Reading an antibody interface with a CENP-V/GFA domain

The target was a CENP-V/GFA domain-containing protein from Pseudomonadota. Its binding site spanned strands, loops and helices, and mixed aromatic side chains with charged ones.

Target sequence: MQTEKTLNGECLCGEVSWKMNGPYEFFGMCQCSRCRKVTGAAFATNLFVKPEQFVWLSGENNRGEFALPSPNTFGNAFCHNCGSRVPRQTSRGWMLLPLGSSIKSPNIKPTLVCPEDHTDWFTRLDEII

The binder was an antibody Fv, which started as: VH: QVQLVQSGAEVKKPGSSVKVSCKASGYTFITGDISWVRQAPGQGLEYLGIIILGNDKTNYNEKFKGRVTITADKSTSTAYMELSSLRSEDTAVYYCARDHAFSEWPIALMAVWGQGTMVTVSS VL: DVVMTQSPLSLPVTLGQPASISCRSSQSLRLDRDNSLLYWFQQRPGQSPRRLIYEASKLSSGVPDRFSGSGSGTDFTLKISRVEAEDVGVYYCMQAIQDPLTFGQGTKLEIK

Predicted complex (target, then binder):
Amino acid sequence: MQTEKTLNGECLCGEVSWKMNGPYEFFGMCQCSRCRKVTGAAFATNLFVKPEQFVWLSGENNRGEFALPSPNTFGNAFCHNCGSRVPRQTSRGWMLLPLGSSIKSPNIKPTLVCPEDHTDWFTRLDEII
Amino acid sequence: QVQLVQSGAEVKKPGSSVKVSCKASGYTFITGDISWVRQAPGQGLEYLGIIILGNDKTNYNEKFKGRVTITADKSTSTAYMELSSLRSEDTAVYYCARDHAFSEWPIALMAVWGQGTMVTVSS
Amino acid sequence: DVVMTQSPLSLPVTLGQPASISCRSSQSLRLDRDNSLLYWFQQRPGQSPRRLIYEASKLSSGVPDRFSGSGSGTDFTLKISRVEAEDVGVYYCMQAIQDPLTFGQGTKLEIK
């Protein structure tokens, strides 16, 4: 049974755009140090889908990628023009979608991941507000 | 709470096979890869291999390639390790362990362990 | 395979005193500038291993802060600032930079 809608996303300049069809596999808010480095924020909000649920709408060839050396190939993909994080296929087989780039805000909640690796200045949103 | 519960002890004859189960609970099964490690009596830890639940890809320690098979049943949240052509030196406690990572991180690598399954191979 | 060498292999210690265990790898375990893929496990008698330290220096949830890890590259140290009776067991380091994952030989910590 279908439980999620189609989501569309794009980078800041709009050259890289994509679509996913639900349902998604996992939605995480990861506080690990590498996610913090690729976002420049206290966390990353990553949506994971199977490759067959994902379609590039434009700009697939306008992406750059970086990967740390293995066995874990953590990495980042970005638009060559504007630098925004864009989707990439992970070594675990899923497409990783930076959900902050969705054109419409889906009503879904992430699972907190790697909370013990948080930065000292941010543990939880309610501790700041 | 995250738990890994393994099947009970087994006694096997040389040349036979053993299949150990590892049932997971308390988390979304496909977000945690399952590794297998063994420990012969009075000895250290030895890695057997891993199944990546996102795509069912397996990686095995070459020492055991051809004899070890790791599988999973997502409908029951259970991973399995099968070791064939058993020898007396395969007598060990076999552990499953979970990586709690939905990304490519080994941050949660072997953060949770099963209770162990004793496999005794004797004539 | 990456060879992991621990020292000492046997570590008798007096309650309340510090303990230090060394782990050396045959290859660099560095993933990035700040992180090496080196893990420490504790195995109490009759129990499963328990992860103490991940990524060389990061304390696993629920592990007392008297445990600490340090080092980078090829040389790593696990320290216990004040040994307690519950710390008896075998300690293993493990590398995760290269398949197959490999463990050190273990260090048996005993109370004198």
């Amino acid at each position: 049974m279908q439980t999620e809608k189609t989501l569309n996303g794009e980078c800041l300049c709009g050259e890289v755009s994509w679509k996913m069809n639900g349902p998604y596999e996992f939605f995480g808010m990861c506080q690990c140090s590498r996610c913090r480095k690729v976002t420049g924020a206290a966390f990353a909000t990553n949506l994971f889908v199977k490759p067959e649920q994902f379609v590039w709408l434009s700009g697939e060839n306008n992406r750059g990628e970086f990967a740390l050396p293995s066995p874990n190939t953590f990495g980042n993909a970005f638009c060559h023009n504007c630098g925004s994080r864009v989707p990439r296929q992970t070594s675990r087989g899923w497409m990783l979608l930076p959900l902050g780039s969705s054109i419409k805000s889906p009503n879904i909640k992430p699972t907190l991941v790697c909370p013990e690796d948080h930065t000292d200045w941010f543990t939880r949103l309610d501790e700041i507000i | 709470q995250v738990q890994l519960v393994q099947s009970g002890a087994e006694v096997k004859k040389p040349g036979s096979s053993v299949k150990v189960s590892c049932k997971a609970s308390g988390y979304t099964f496909i977000t945690g890869d399952i590794s297998w490690v063994r420990q012969a009596p009075g000895q250290g830890l030895e890695y057997l291999g891993i199944i990546i639940l996102g795509n069912d890809k397996t990686n095995y320690n070459e020492k055991f390639k051809g004899r070890v098979t790791i599988t999973a049943d997502k409908s029951t949240s259970t991973a399995y390790m099968e070791l064939s052509s058993l020898r007396s030196e395969d007598t060990a406690v076999y552990y499953c362990a979970r990586d709690h990572a939905f990304s490519e991180w080994p941050i949660a690598l072997m953060a949770v362990w099963g209770q162990g399954t004793m496999v005794t191979v004797s004539s | 395979d990456v060879v992991m060498t621990q020292s000492p292999l046997s570590l008798p210690v007096t309650l309340g005193q510090p303990a230090s265990i060394s782990c050396r790898s045959s290859q660099s375990l560095r993933l990035d500038r700040d992180n090496s893929l080196l893990y420490w496990f504790q195995q109490r008698p009759g129990q499963s291993p328990r992860r103490l330290i991940y990524e060389a220096s990061k304390l696993s949830s629920g592990v007392p802060d008297r445990f600490s890890g340090s080092g980078s590259g090829t040389d790593f140290t696990l320290k216990i600032s004040r040994v307690e009776a519950e710390d008896v067991g075998v300690y293993y380091c493990m590398q995760a930079i290269q398949d197959p994952l490999t463990f050190g030989q273990g260090t048996k910590l005993e109370i004198k």

On the target, the strands presented E25, F26, F48, R88 and W94, and the helical positions included S33, R34 and K37. Its loops supplied L68, F74, R92 and the acidic pair E116 and D117. Below, binder residues are marked VH or VL and numbered sequentially along each chain, rather than by an antibody scheme.

All structures and binding effects described here were computed, and none was measured in a laboratory. Each step applied two mutations to the parent, meaning the best design so far, and was compared with it.

Step 1 made VL L31M/Q98Y, and predicted affinity was about the same. In CDR-L1, methionine lay against target R34 and L68 just as leucine had. In CDR-L3, tyrosine only grazed target P71, like the glutamine before it. Elsewhere, VL D32 lost its salt bridge to target R34 with no evident net cost. The starting design remained the parent.

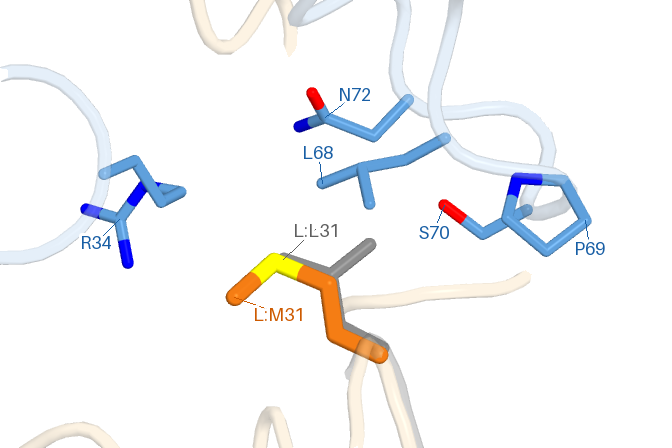
VL L31M near target R34, L68 and P69, with the old side chain gray, the new one orange and target residues blue. These views use one predicted model apiece and draw its polar contacts as dashes; the discussion ignores those that don't recur across predictions.

Step 2, VH G54L with VL N35W, gave a predicted gain. The CDR-H2 glycine had made a backbone hydrogen bond to target W94, whereas leucine packed against target G93 and W94. In CDR-L1, tryptophan kept the asparagine's contact with target R34 and added a hydrogen bond to target S33. Covering an aromatic ring with leucine plausibly helped, but the pose also shifted and VL Y54 gained a hydrogen bond to target E116, so the credit could not be divided. Both mutations were carried forward.

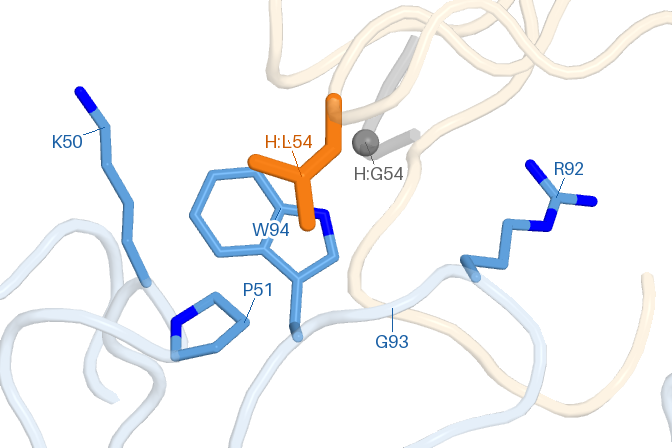
VH G54L beside target R92, G93 and W94, with the old binder laid onto the new pose.

Step 3 introduced VH H100F/W105V in CDR-H3 and was favored by the calculation. Histidine had scarcely reached target F26, while phenylalanine settled against it, pairing two nonpolar rings. The tryptophan had contacted target C30, R34 and V113, and the smaller valine lay against target R34 and F74. Neighboring VH E104 also regained contact with target F74. A closer fit to the aromatic surface was a reasonable explanation, and this variant became the parent.

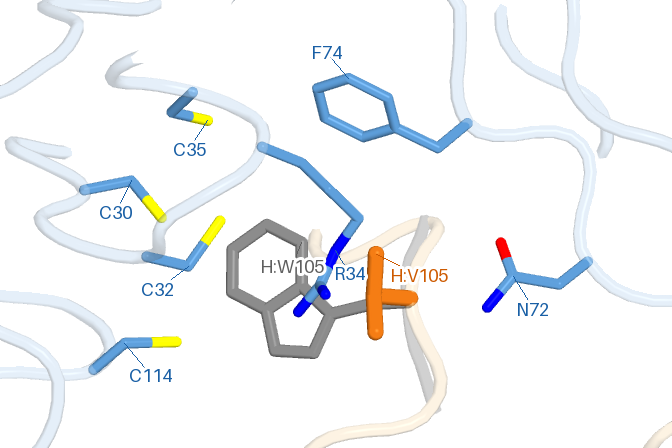
VH W105V among target C30, R34 and F74.

In step 4, VH V105I with VL D32M lowered predicted affinity. Isoleucine kept the valine's partners and added target T73. In CDR-L1, methionine packed against target L68 and P69, where aspartate had only brushed the former. However, VH D99 lost a salt bridge to target R92, and VH L54 and VH F102 each lost some packing. Those losses may have outweighed the new contacts, and the parent was kept.

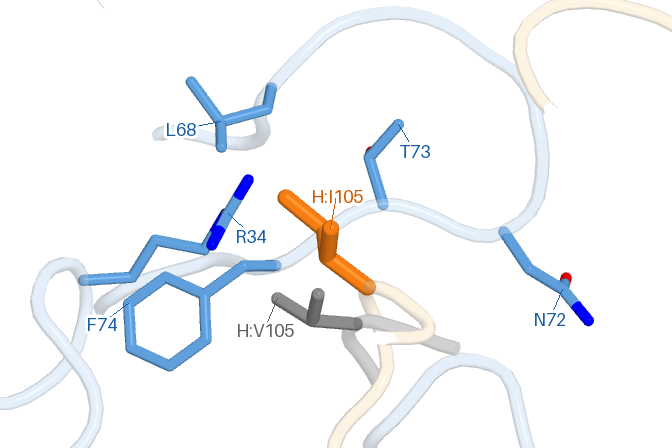
VH V105I with target R34, T73 and F74.

Step 5, VH L54P/S103I, produced a large predicted loss. Proline still touched target W94 but traded target G93 for R92, and the CDR-H3 isoleucine, like the serine, made only glancing contacts. The pose shifted, removing the salt bridge from VH D99 to target R92 and the packing of VH F100 against target F26. Proline restricts the backbone and has no amide hydrogen, so it may have reshaped CDR-H2, although the bulkier isoleucine could also have contributed. Neither was retained.

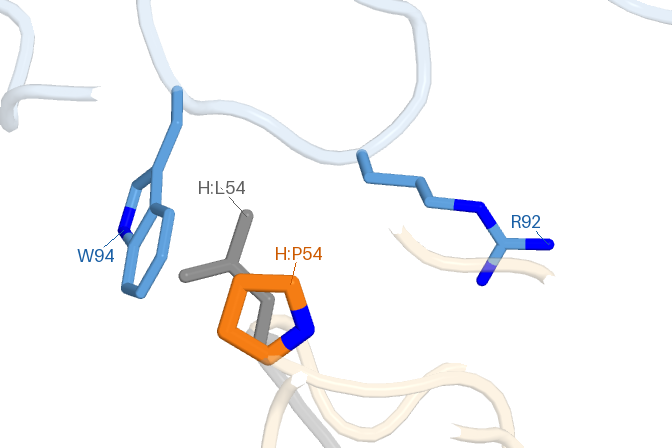
VH L54P near target R92 and W94, with the old binder laid onto the new pose.

Step 6 made VH E104S/P106Q in CDR-H3, with essentially no predicted change. Serine kept contact with target F74 but gave up the glutamate's packing against target T90 and its salt bridge to target R88. Glutamine only skimmed target N72, on which proline had rested. The salt bridge may have been worth little, since charged groups must shed water to pair. The parent stayed as it was.

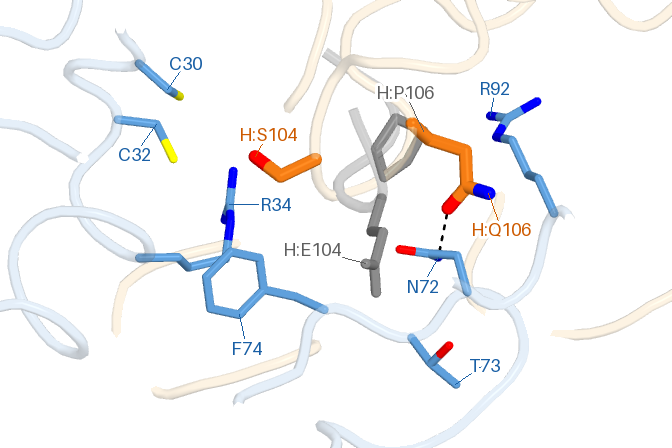
VH E104S/P106Q near target N72, T73 and F74.

Step 7, VL D34T/W35D, was predicted to stabilize the complex. Threonine replaced a salt bridge to target K37 with a hydrogen bond. The new aspartate kept the tryptophan's hydrogen bond to target S33 and exchanged its packing for a salt bridge to target R34, with which VL D32 also paired again. In effect, a negative charge moved one position along CDR-L1. Gathering carboxylates around the arginine probably helped, even though VL D35 sat near the like charge of target D117. Both mutations passed into the parent.

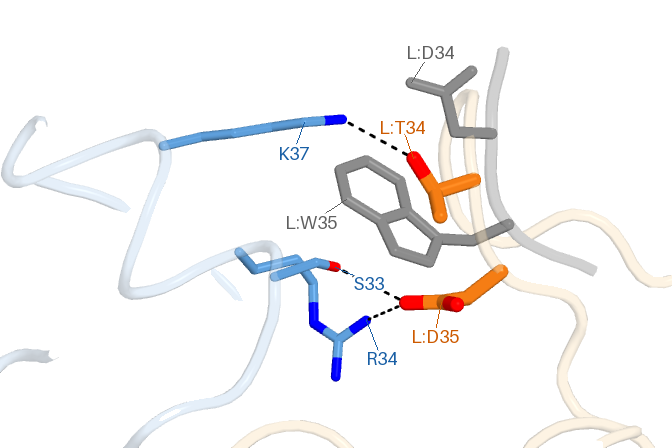
VL D34T/W35D facing target S33, R34 and K37.

Step 8 brought in VH D99Y/A101Q, which the calculation disfavored. Both CDR-H3 side chains grew. Glutamine packed against target R92 and W94, which alanine had hardly reached, and tyrosine lay against target R92 in place of the aspartate's salt bridge. VH V105 also lost contact with target F74. Added packing seemed a poor exchange for the charge pair, and the mutations were dropped.

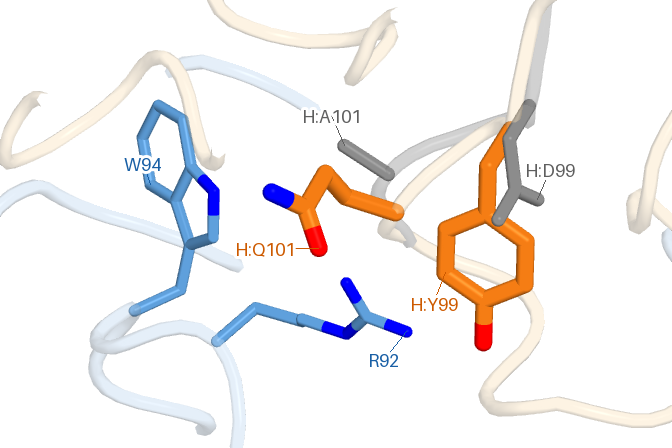
VH D99Y/A101Q beside target R92 and W94.

Step 9 combined VH F102V with VL T34Q and left predicted affinity roughly level. In CDR-H3, valine lost the phenylalanine's contact with target E25 but still met target F26, F48 and W94. Glutamine hydrogen-bonded to target K37 as threonine had. Nearby contacts rearranged, but each position kept its main role, suggesting that this aromatic cluster did not require an aromatic partner. The parent was unchanged.

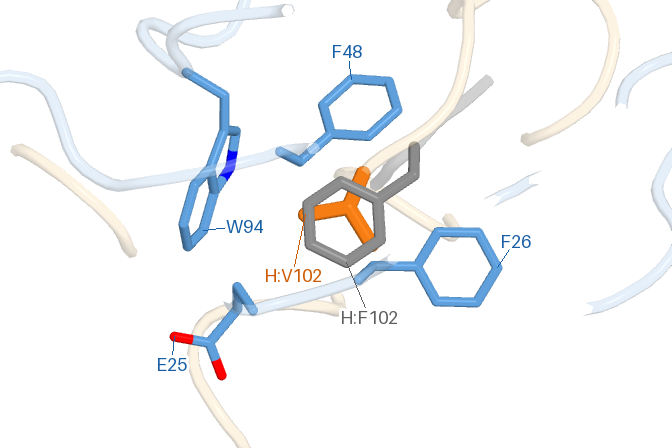
VH F102V with target E25, F26, F48 and W94.

Step 10, VH D33L/L54P, was predicted to destabilize the complex. The CDR-H1 aspartate had formed a salt bridge to target R92, which leucine only grazed. Proline kept contact with target W94 but not G93. In addition, VH D99 lost its own bridge to target R92, and VH I30 came away from target W94. Removing the arginine's acidic partners was a likely cost. Proline had now appeared in two losses, though never alone, and the pair was discarded.

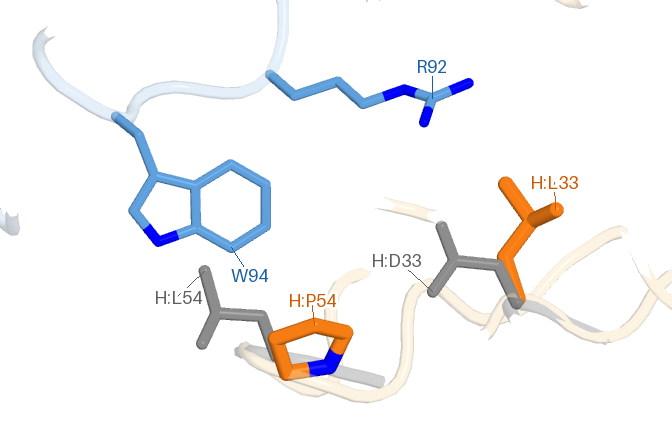
VH D33L/L54P near target R92 and W94, with the old binder laid onto the new pose.

With VH T28K/L54N in step 11, predicted affinity was lower. The CDR-H1 lysine formed a salt bridge to target E25, which threonine had hardly touched. Asparagine stayed against target W94 and replaced the leucine's packing at target G93 with hydrogen bonds to the backbone of target R92 and G93. Elsewhere, VL T34 lost its hydrogen bond to target K37. The contacts did not clearly explain the result, although new polar bonds do not always repay the cost of displacing water. The parent was kept.

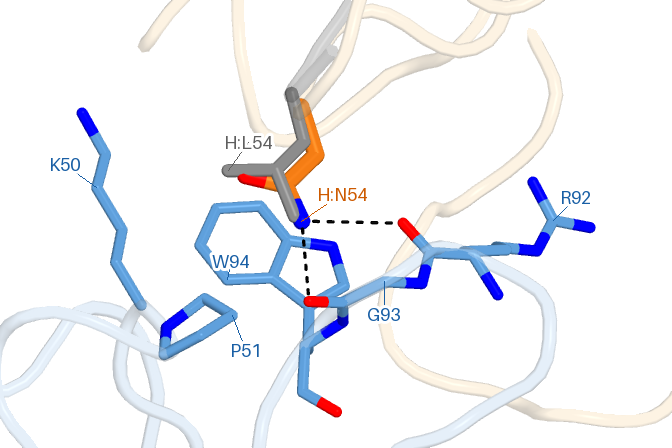
VH L54N alongside target R92, G93 and W94.

Step 12 made VH I30G/F102W and was strongly disfavored by the calculation. Glycine in CDR-H1 had no steady contact, where isoleucine had rested on target W94. Tryptophan met the same residues as phenylalanine, yet VH F100 lost contact with target F26, and VH I52 with target R92. Lost nonpolar cover, a more flexible loop or crowding by the larger ring could each have been responsible. Neither mutation was carried forward.

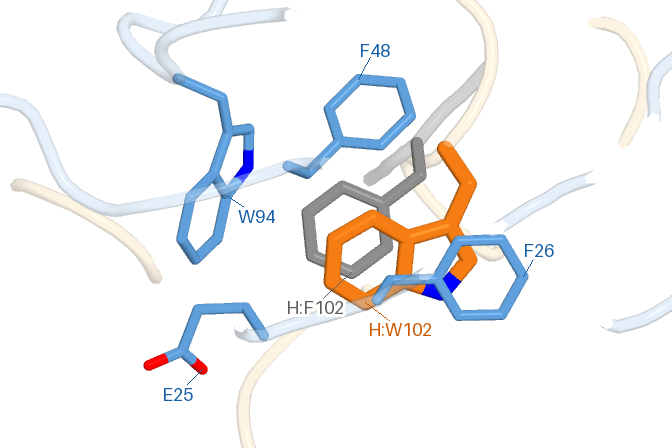
VH F102W among target E25, F26, F48 and W94.

Step 13 paired VH I52T with VL D32L, for a predicted loss. In CDR-H2, threonine still lay against target R92, as isoleucine had. The leucine kept contact with target L68 but lost both the aspartate's packing and its salt bridge at target R34. That charge pair was a plausible cause, but an uncertain one, since it had vanished in step 1 without a net penalty. The parent again stood.

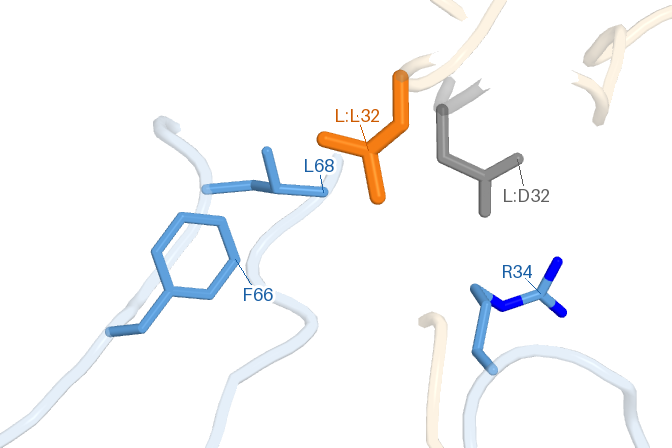
VL D32L near target R34, F66 and L68.

In step 14, VH N55V with VL L31W was disfavored by the calculation. The CDR-H2 valine, like the asparagine, stayed at the fringe of the interface near target R92. Tryptophan kept the leucine's contacts with target R34 and L68, reached target F74 and hydrogen-bonded to the backbone of target P69. These added contacts did not account for the predicted loss, and the pair was set aside.

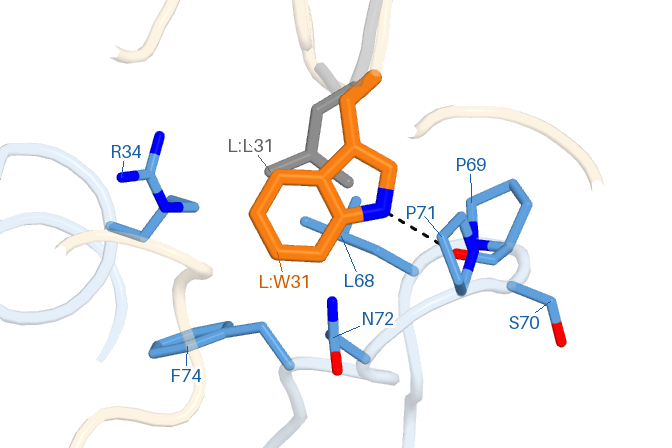
VL L31W with target R34, L68, P69 and F74.

The best design overall came from step 7. It carried VH G54L/H100F/W105V and VL D34T/N35D relative to the start, its predicted affinity was far higher than the start's, and its interface was modelled with confidence.

Its sequence was: VH: QVQLVQSGAEVKKPGSSVKVSCKASGYTFITGDISWVRQAPGQGLEYLGIIILLNDKTNYNEKFKGRVTITADKSTSTAYMELSSLRSEDTAVYYCARDFAFSEVPIALMAVWGQGTMVTVSS VL: DVVMTQSPLSLPVTLGQPASISCRSSQSLRLDRTDSLLYWFQQRPGQSPRRLIYEASKLSSGVPDRFSGSGSGTDFTLKISRVEAEDVGVYYCMQAIQDPLTFGQGTKLEIK

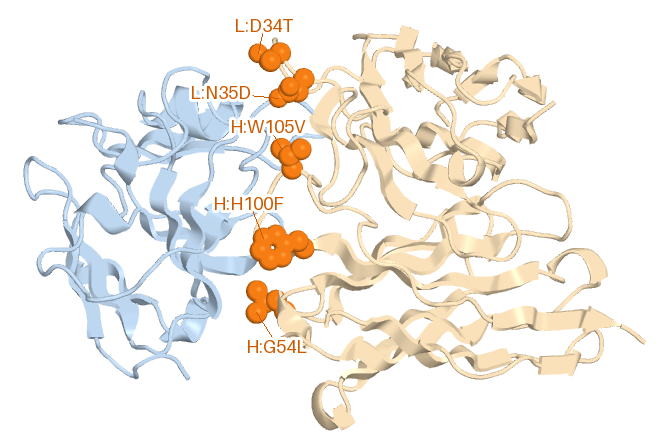
The whole final complex, with the target pale blue, the binder pale orange and the side chains that differ from the start as orange spheres.

Because the mutations came in pairs, preferences at single positions remained inferences. Over the target's aromatic surface, the predictions favored nonpolar side chains: VH I30 and VH L54 on target W94, VH F100 on target F26, and a compact VH V105 against target R34 and F74. VH F102 covered target F26, F48 and W94, and valine appeared acceptable there.

The predictions also favored acidic partners for two arginines, with VH D33 and VH D99 at target R92, and VL D32, VL D35 and VL E55 at target R34. A neutral hydrogen-bonding side chain at VL position 34 seemed sufficient for target K37, and the salt bridge to target R88 looked dispensable. VL Y54 and VL K58 engaged target E116 and D117, respectively, but were never varied.

The changes to avoid, as far as these predictions went, were replacing the aspartates around target R92 and R34 with uncharged side chains, putting proline or asparagine at VH position 54, and combining glycine at VH position 30 with tryptophan at VH position 102. Extra bulk was no assurance of a predicted gain, even when it added contacts.